# Minibinder design against the Fido domain-containing protein of Spirochaeta thermophila

Target sequence: MPIAGTFCIPRIRESLQGFKKAFPSINRRLSVQREDFTDTLLEHILLAYQFLNRLLSRGIDIFSPAGLYALLEVNHLVMCGNDPATRLSFHLHIEETRRRYQENIDLILPWVRKARGKLPPFAFITEFYIKCLSHPQLFVEGNHRSGNILVNYLLVSEGFPPFIVTPETGYEYLELSGAVKFSSKEKVLDTVLPLKKAKKRLMRLFREHGDARYLA

Starting binder sequence: MAFALTSAFFKKNGYDPDLLLDLLVESKEFPKFFEEFSDKFKDFKSLEEVFKYLDKNVKKIIEEYLKKK

Structure prediction before any mutation:
């Protein structure tokens, strides 16, 4: 029996703590290596899921006007946490991210309006993830983390379990996520071919490795 | 961004921090204020200045919203 769609923060914390332990060895294998997966980074991710639970409980459509402010706030939580003094001290970075987001979400929204309700949920959600990471990126930084969190909001909003990276899925997910982001810096022809294959593999990961234990 | 600072102001003044989401959805005035506050964010030198700005500019919007409820 499906459960009401909010994130189970303790279970997500447990899995991300396990992933954090495995991250150095996974990272050494990646084609494009990532910054360290620190305790601070983990706590910021959890703040974003806690924030999104408030939206889920209110049934807010992430693509509504109110939802679009929350979309940006997810990235701010990922990058800066929720401490007011910290937010003020990073105001230049926060303003640059807001500006880039406003430009880039406007490029994505026409596709959302056209594709929503036409594509199967996993196909729509996976394509949204790809658009967030490549041509154009939504944010200045943190697009991989923010993108996964936003995918999980969309999955749970559609009644599907979220995908939380584990030591077992970490290499494939991060390699595919990196391939999507890196392809945005290549010629359009190369981007079309690799993106199609990356999308298929990412959609399979989201579909097959989504786990109801992350639902409250 | 203005979201976290506005939520902190709400908590400090005894408002439900989630009221921010309700205002963004339901108030005609609050989204316009929120954009203006976001544009001014770089001009504040301290949290005290931020909270004074919020007190001056947003309490009326909140009070009018809650009055209709």
């Amino acid at each position: 029996m499906p459960i009401a769609g909010t994130f189970c923060i303790p279970r997500i914390r447990e899995s991300l703590q396990g992933f954090k332990k495995a991250f150095p060895s996974i990272n050494r294998r990646l084609s494009v290596q990532r910054e360290d997966f620190t305790d601070t980074l983990l706590e910021h991710i959890l703040l974003a899921y806690q924030f999104l639970n408030r939206l889920l409980s209110r049934g807010i459509d992430i693509f509504s006007p109110a939802g679009l402010y929350a979309l940006l706030e997810v990235n701010h939580l990922v990058m800066c946490g929720n401490d007011p003094a910290t937010r003020l001290s990073f105001h230049l970075h926060i303003e640059e991210t807001r500006r880039r987001y406003q430009e880039n979400i406007d490029l994505i929204l026409p596709w959302v309006r056209k594709a929503r309700g036409k594509l199967p949920p996993f196909a729509f959600i996976t394509e949204f993830y790809i658009k967030c990471l490549s041509h154009p990126q939504l944010f200045v930084e943190g697009n991989h983390r923010s993108g996964n969190i936003l995918v999980n909001y969309l999955l749970v909003s559609e009644g599907f379990p979220p995908f939380i990276v584990t030591p077992e899925t970490g290499y494939e997910y991060l390699e595919l996520s990196g391939a999507v982001k890196f392809s945005s810096k290549e010629k359009v022809l190369d981007t079309v071919l690799p993106l199609k294959k990356a999308k298929k593999r990412l959609m399979r990961l989201f579909r097959e490795h989504g786990d109801a234990r992350y639902l409250a | 961004m203005a979201f976290a600072l506005t939520s902190a102001f709400f908590k400090k003044n005894g408002y439900d921090p989630d009221l921010l989401l309700d205002l963004l959805v339901e108030s005609k005035e609050f989204p316009k204020f929120f954009e203006e506050f976001s544009d001014k964010f770089k001009d504040f030198k301290s949290l005290e200045e931020v909270f004074k700005y919020l007190d001056k500019n947003v309490k009326k919007i909140i009070e009018e919203y809650l009055k209709k409820k």

All structures and binding effects described here are inferred by computation, not observed in experiments.

Trial 1. A4L/L47N is made in the starting binder, the first parent sequence. Binder A4 touches target R87, and L47 rests against target P84, A85 and L88. Per the model, binding moves sharply downward relative to the parent sequence. The variant cannot be placed reliably on the target. Losing the nonpolar contact of L47 is a plausible cause, but this trial does not separate the substitutions.

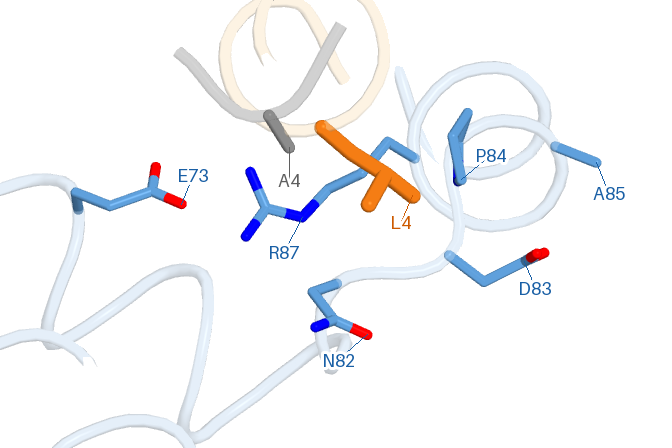
A4L laid onto the parent's pose near target P84 and R87, with the old side chain gray, the new one orange and target residues blue. These views use one predicted model apiece and draw its polar contacts as dashes; the description keeps to bonds found in a majority of the models.

Trial 2. F3Y/S38A changes binder F3, which sits against target F51, Y69 and E73, and S38, which touches target R98. Of the two sequences, the better predicted binder is the parent, by a wide margin. No dependable bound structure emerges. The added tyrosine hydroxyl may be hard to accommodate where F3 fits, although S38A could also contribute.

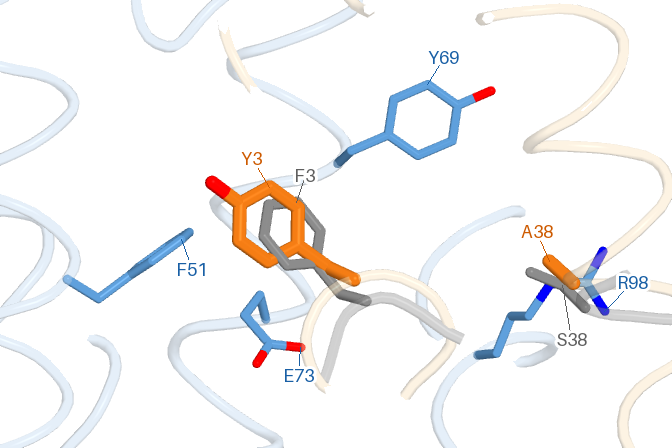
F3Y/S38A with target F51, Y69, E73 and R98.

Trial 3. S38G/F41N alters the binder's third helix, where S38 meets target R98 and F41 meets target L88 and H91. The pair is predicted to make the binder bind about as well as before, and is not kept. G38 only grazes target E95 and R98, and N41 grazes L88. Binder M1 and V50 now reach target L88, which may offset the lost ring.

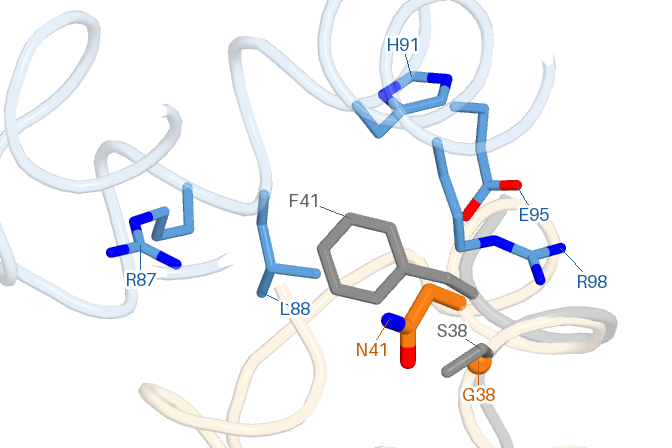
S38G/F41N with target L88, H91, E95 and R98.

Trial 4. L24V/V25W alters the binder's second helix, where L24 touches target Y69 and V25 touches target I60. Modelled binding falls far below that of the parent sequence. The model finds no convincing placement. Tryptophan may be too bulky here, or valine too short to stand in for L24.

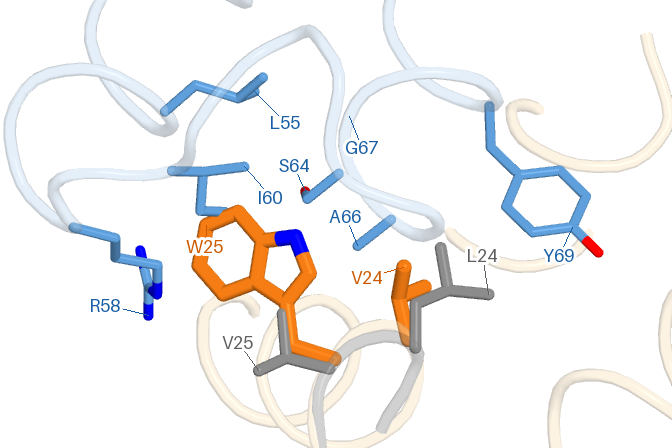
L24V/V25W laid onto the parent's pose near target I60, S64, A66 and Y69.

Trial 5. F34Y adds a hydroxyl to a ring in the binder's third helix that lies against target Y69. Of the two, the better predicted binder is the variant, which becomes the parent sequence. Y34 keeps the same partner, while binder A4 gains contact with target N82 and V25 with target A66. The hydroxyl shows no hydrogen bond to the target, so the local contacts do not explain the gain.

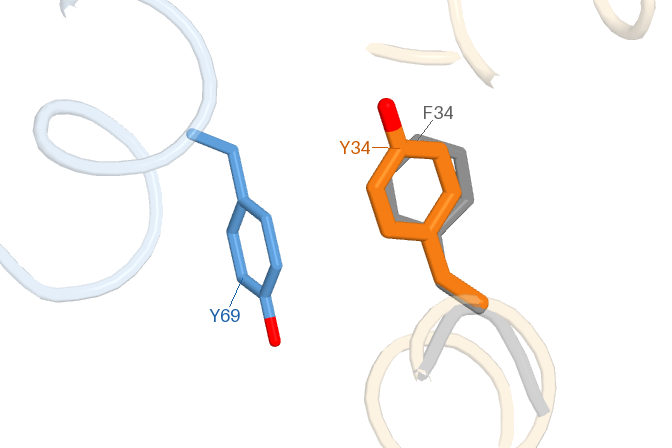
F34Y beside target Y69.

Trial 6. L21Q replaces a second-helix leucine nestled among target R54, L55, R58 and I60. The substitution is predicted to make the binder bind far worse. No reliable complex results. Target L55, I60 and the arginine stems offer a largely nonpolar surface, where burying a polar amide is probably costly.

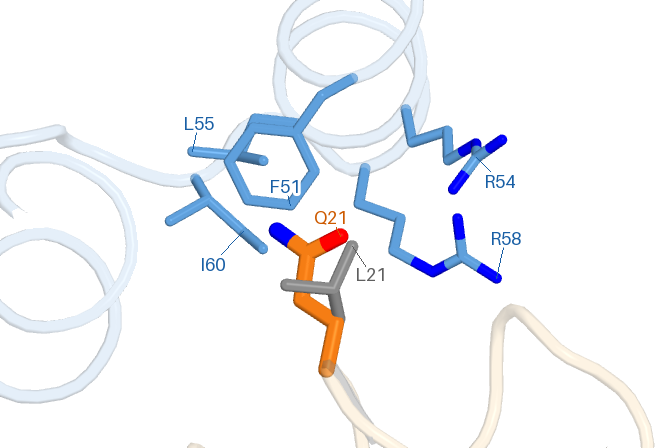
L21Q laid onto the parent's pose among target R54, L55, R58 and I60.

Trial 7. L21F/V25I enlarges that same leucine and binder V25, which touches target I60 and A66. Per the model, binding moves downward relative to the parent sequence. F21 keeps the leucine's partners and adds target F51, but I25 loses target I60. Binder A4 also leaves target N82, and D18 stops packing against target R54. The extra bulk may shift the helix, even though both side chains remain nonpolar.

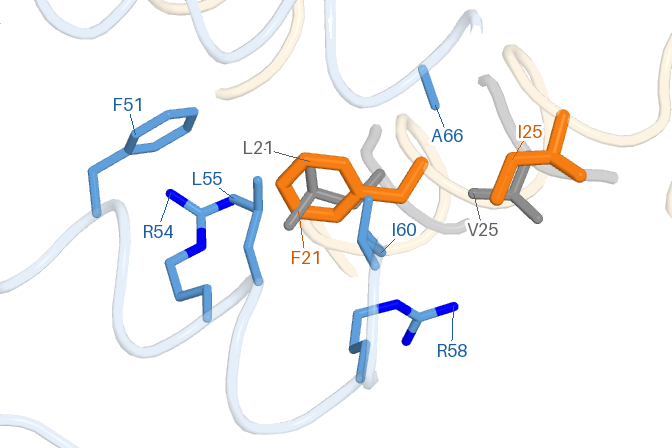
L21F/V25I with target F51, R54, L55, R58, I60 and A66.

Trial 8. D18Y replaces a second-helix aspartate that lies against target R54 and R58 and forms a salt bridge with R54. Between parent and variant, the parent is by far the better predicted binder. The variant's position on the target is uncertain. A bulky neutral ring probably suits these positively charged arginines less well than a small carboxylate does.

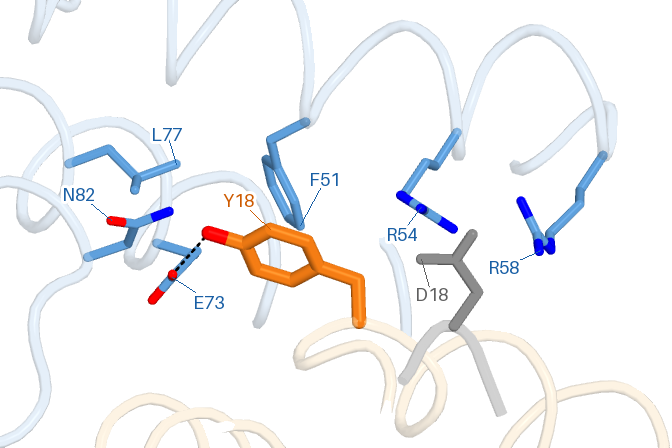
D18Y with target F51, R54 and R58.

Trial 9. L21F/Y34H changes the binder leucine beside target R54, L55, R58 and I60, and the tyrosine on target Y69. Together they are predicted to make binding much weaker. There is no trustworthy structure to inspect. The loss was milder when L21F came with V25I, which suggests, without proving, that the smaller, more polar histidine is a poor partner for target Y69.

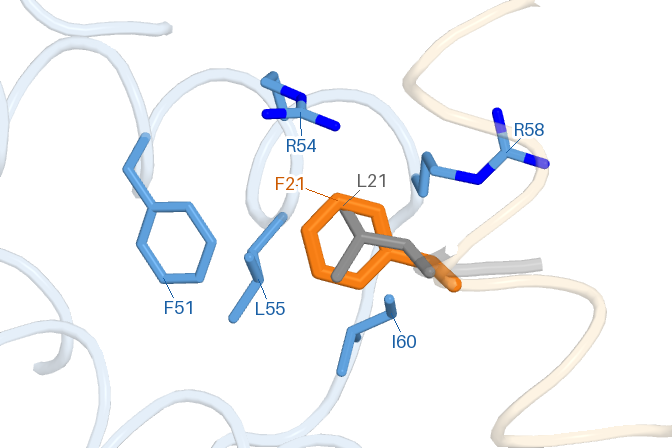
L21F among target F51, R54, L55, R58 and I60.

Trial 10. M1S/V25Q changes binder M1, which touches target I94 and makes a backbone hydrogen bond to target H76, and V25, which touches target I60 and A66. Computed binding moves upward, and the variant becomes the parent sequence. S1 hydrogen bonds to target E73 and R87, and Q25 to target S64 and the backbone of A66. Binder E35 gains a hydrogen bond to target Q102, while F3, A4 and D18 lose some packing. The new polar contacts probably outweigh those losses, though neither substitution can take sole credit.

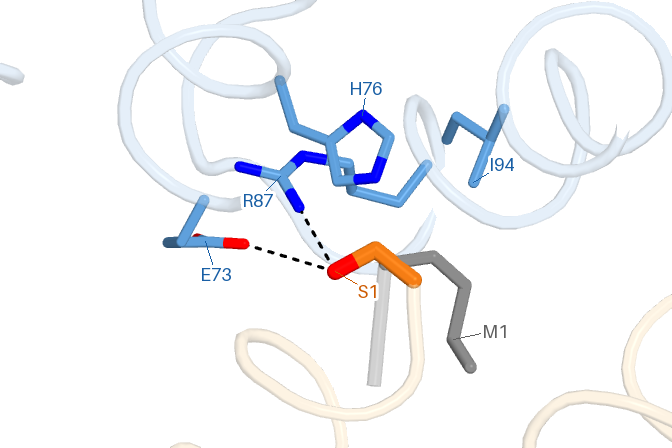
M1S with target E73, H76, R87 and I94.

Trial 11. E35G/F41S shortens two third-helix residues. Binder E35 hydrogen bonds to target Y69 and Q102 and forms a salt bridge with R98, while F41 covers target R87, L88 and H91. Of the two sequences, the parent is expected to bind much better. G35 merely brushes target Y69, S41 has no lasting contact, and binder Q25 loses its hydrogen bonds. Since removing the F41 ring was tolerated in trial 3, E35G is the likelier cause; glycine may also loosen the helix.

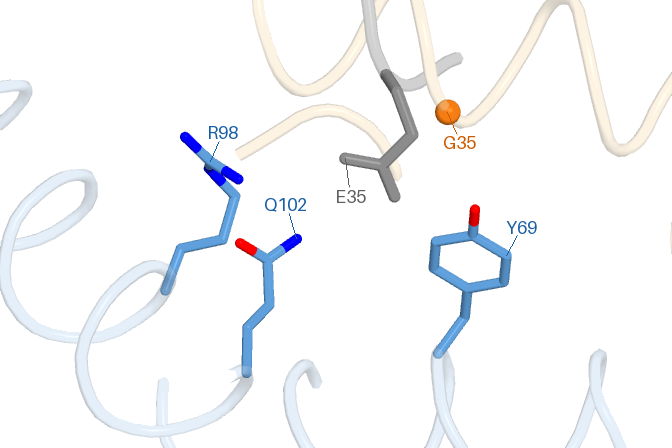
E35G with target Y69, R98 and Q102.

Trial 12. P31R/K68S replaces a third-helix proline that scarcely reaches target Y69 and a fourth-helix lysine with no consistent target contact. The pair is predicted to make the binder bind better, and both enter the parent sequence. R31 lies against target P65 and Y69, while S68 stays uninvolved in the interface. Arginine's longer reach is the visible explanation, but an indirect effect of K68S cannot be excluded.

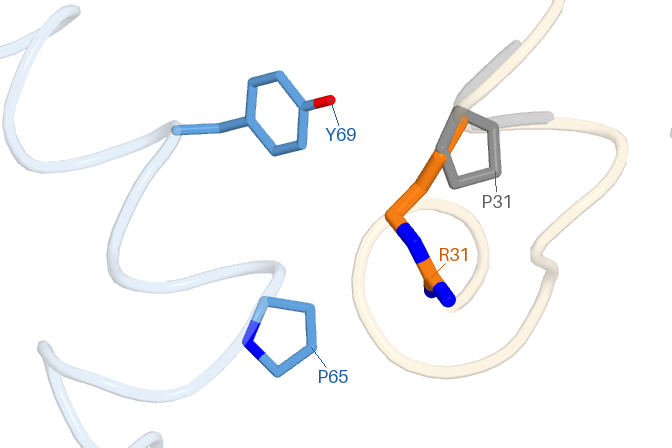
P31R beside target P65 and Y69.

Trial 13. R31P/E35Y removes the binder arginine on target P65 and Y69 and the glutamate that engages target Y69, R98 and Q102. Per the model, binding drops steeply from that of the parent sequence. P31 has little contact with the target. Y35 still touches target Y69 and hydrogen bonds to Q102, but lacks the R98 salt bridge and the Y69 hydrogen bond. Losses at both positions may contribute.

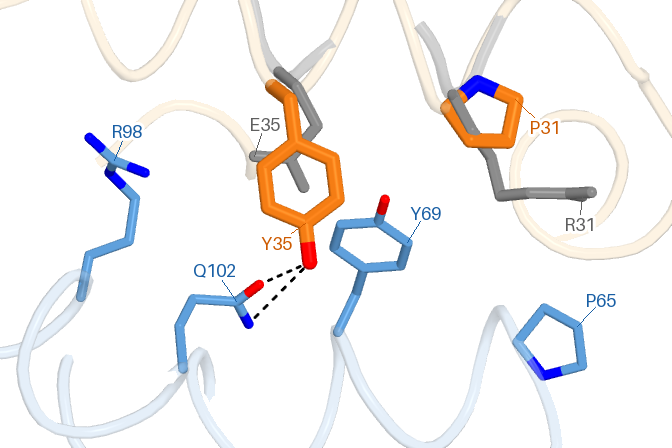
R31P/E35Y with target P65, Y69, R98 and Q102.

Trial 14. A4L/S38A changes binder A4, next to target R87, and S38, next to target R98. Neither variant nor parent is clearly the better predicted binder, so the parent sequence stays. L4 extends to target N82 and P84, and A38 still touches target R98. The serine hydroxyl seems dispensable, which points toward F3Y as the problem in trial 2, albeit in a different parent.

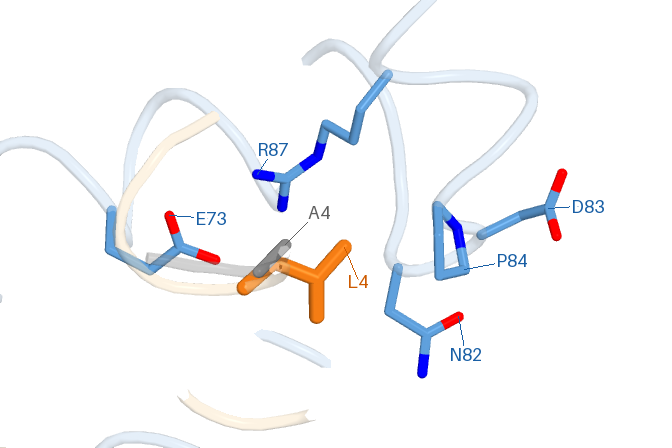
A4L with target E73, N82, D83, P84 and R87.

Trial 15. Q25F replaces the binder glutamine that hydrogen bonds to target S64 and the backbone of A66. The substitution is predicted to make the binder bind far worse. F25 touches target A66 but cannot form those bonds. Binder D18 also loses its salt bridge to target R58, and E35 its hydrogen bond to target Q102. This site appears to suit an amide much better than a large ring.

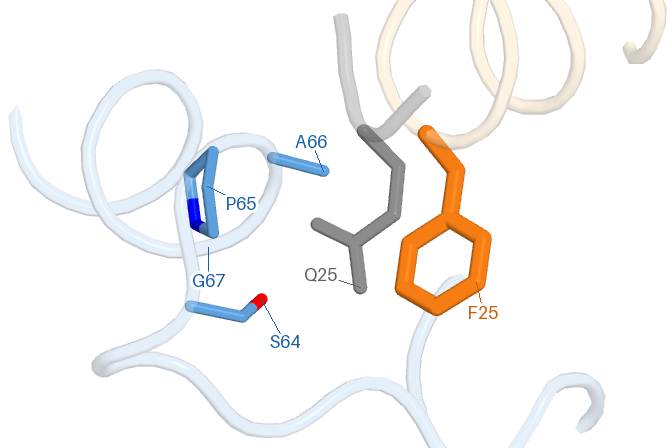
Q25F with target S64, P65, A66 and G67.

Trial 16. A4L alone enlarges the binder's first-helix alanine beside target R87. Modelled binding moves neither clearly up nor down, and the substitution is not kept. L4 adds contacts with target N82 and P84, and binder L47 with target L88, apparently to little effect. This tolerance makes L47N the likelier source of the loss in trial 1.

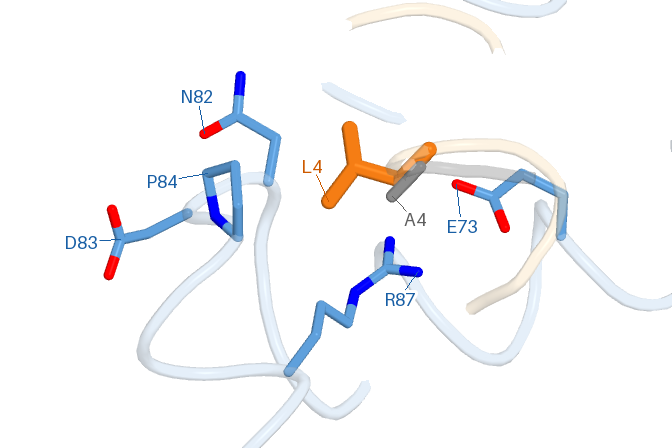
A4L near target N82, P84 and R87.

Trial 17. A4L/L5F enlarges binder A4, on target R87, and L5, on target P84. Of the two sequences, neither is predicted to be appreciably the better binder, and the parent stays. L4 touches target N82 and R87, and F5 spreads over target P84, R87 and L88. Binder S1 loses its hydrogen bond to target E73 and its contact with H76, and binder L47 leaves target P84, so gains and losses may cancel.

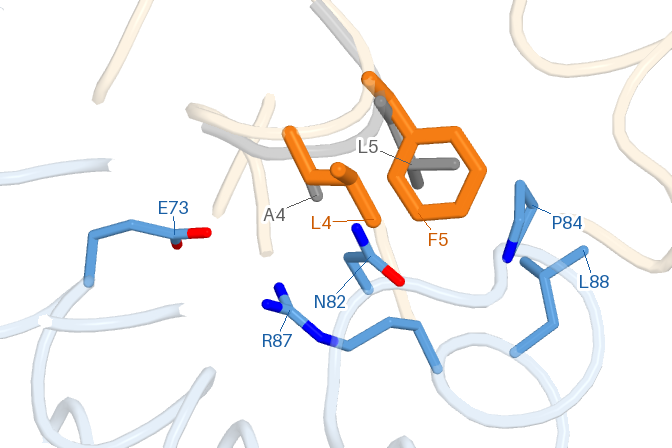
A4L/L5F with target E73, N82, P84, R87 and L88.

The best design overall comes from trial 12 and carries M1S/V25Q/P31R/F34Y/K68S. It is predicted to bind far better than the starting binder, with a confidently modelled interface.

Final binder sequence: SAFALTSAFFKKNGYDPDLLLDLLQESKEFRKFYEEFSDKFKDFKSLEEVFKYLDKNVKKIIEEYLKSK

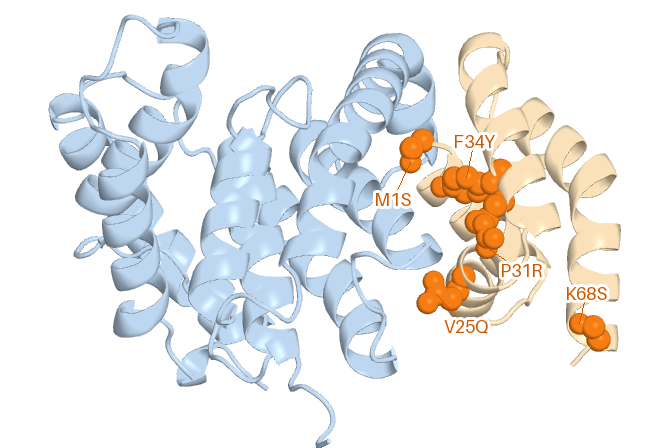
The final complex, with the target pale blue, the binder pale orange and side chains that differ from the start as orange spheres.

The predictions favor closely fitting nonpolar side chains combined with well-matched polar ones. Single substitutions give the clearest evidence, in the binder's second helix: an acidic D18 facing target R54 and R58, a nonpolar L21 on target L55 and I60, and the Q25 amide bonding to target S64 and the A66 backbone. In the third helix, tyrosine is favored over phenylalanine at position 34, against target Y69.

Paired substitutions give less certain support for binder E35 among target Y69, R98 and Q102, a long R31 over target P65 and Y69, and a small hydrogen-bonding S1 by target E73 and R87. They also suggest keeping binder F3 on target F51 and a nonpolar L47 on target P84 and A85. Binder positions 4, 5 and 38 accept some change without predicted gain, as does 41 in one pairing, so added contact alone is a poor guide.

The predictions argue against aromatic rings at binder positions 18 and 25 and a polar amide at 21. More tentatively, they disfavor extra bulk at 21, tyrosine at 3, histidine at 34 and loss of the negative charge at 35.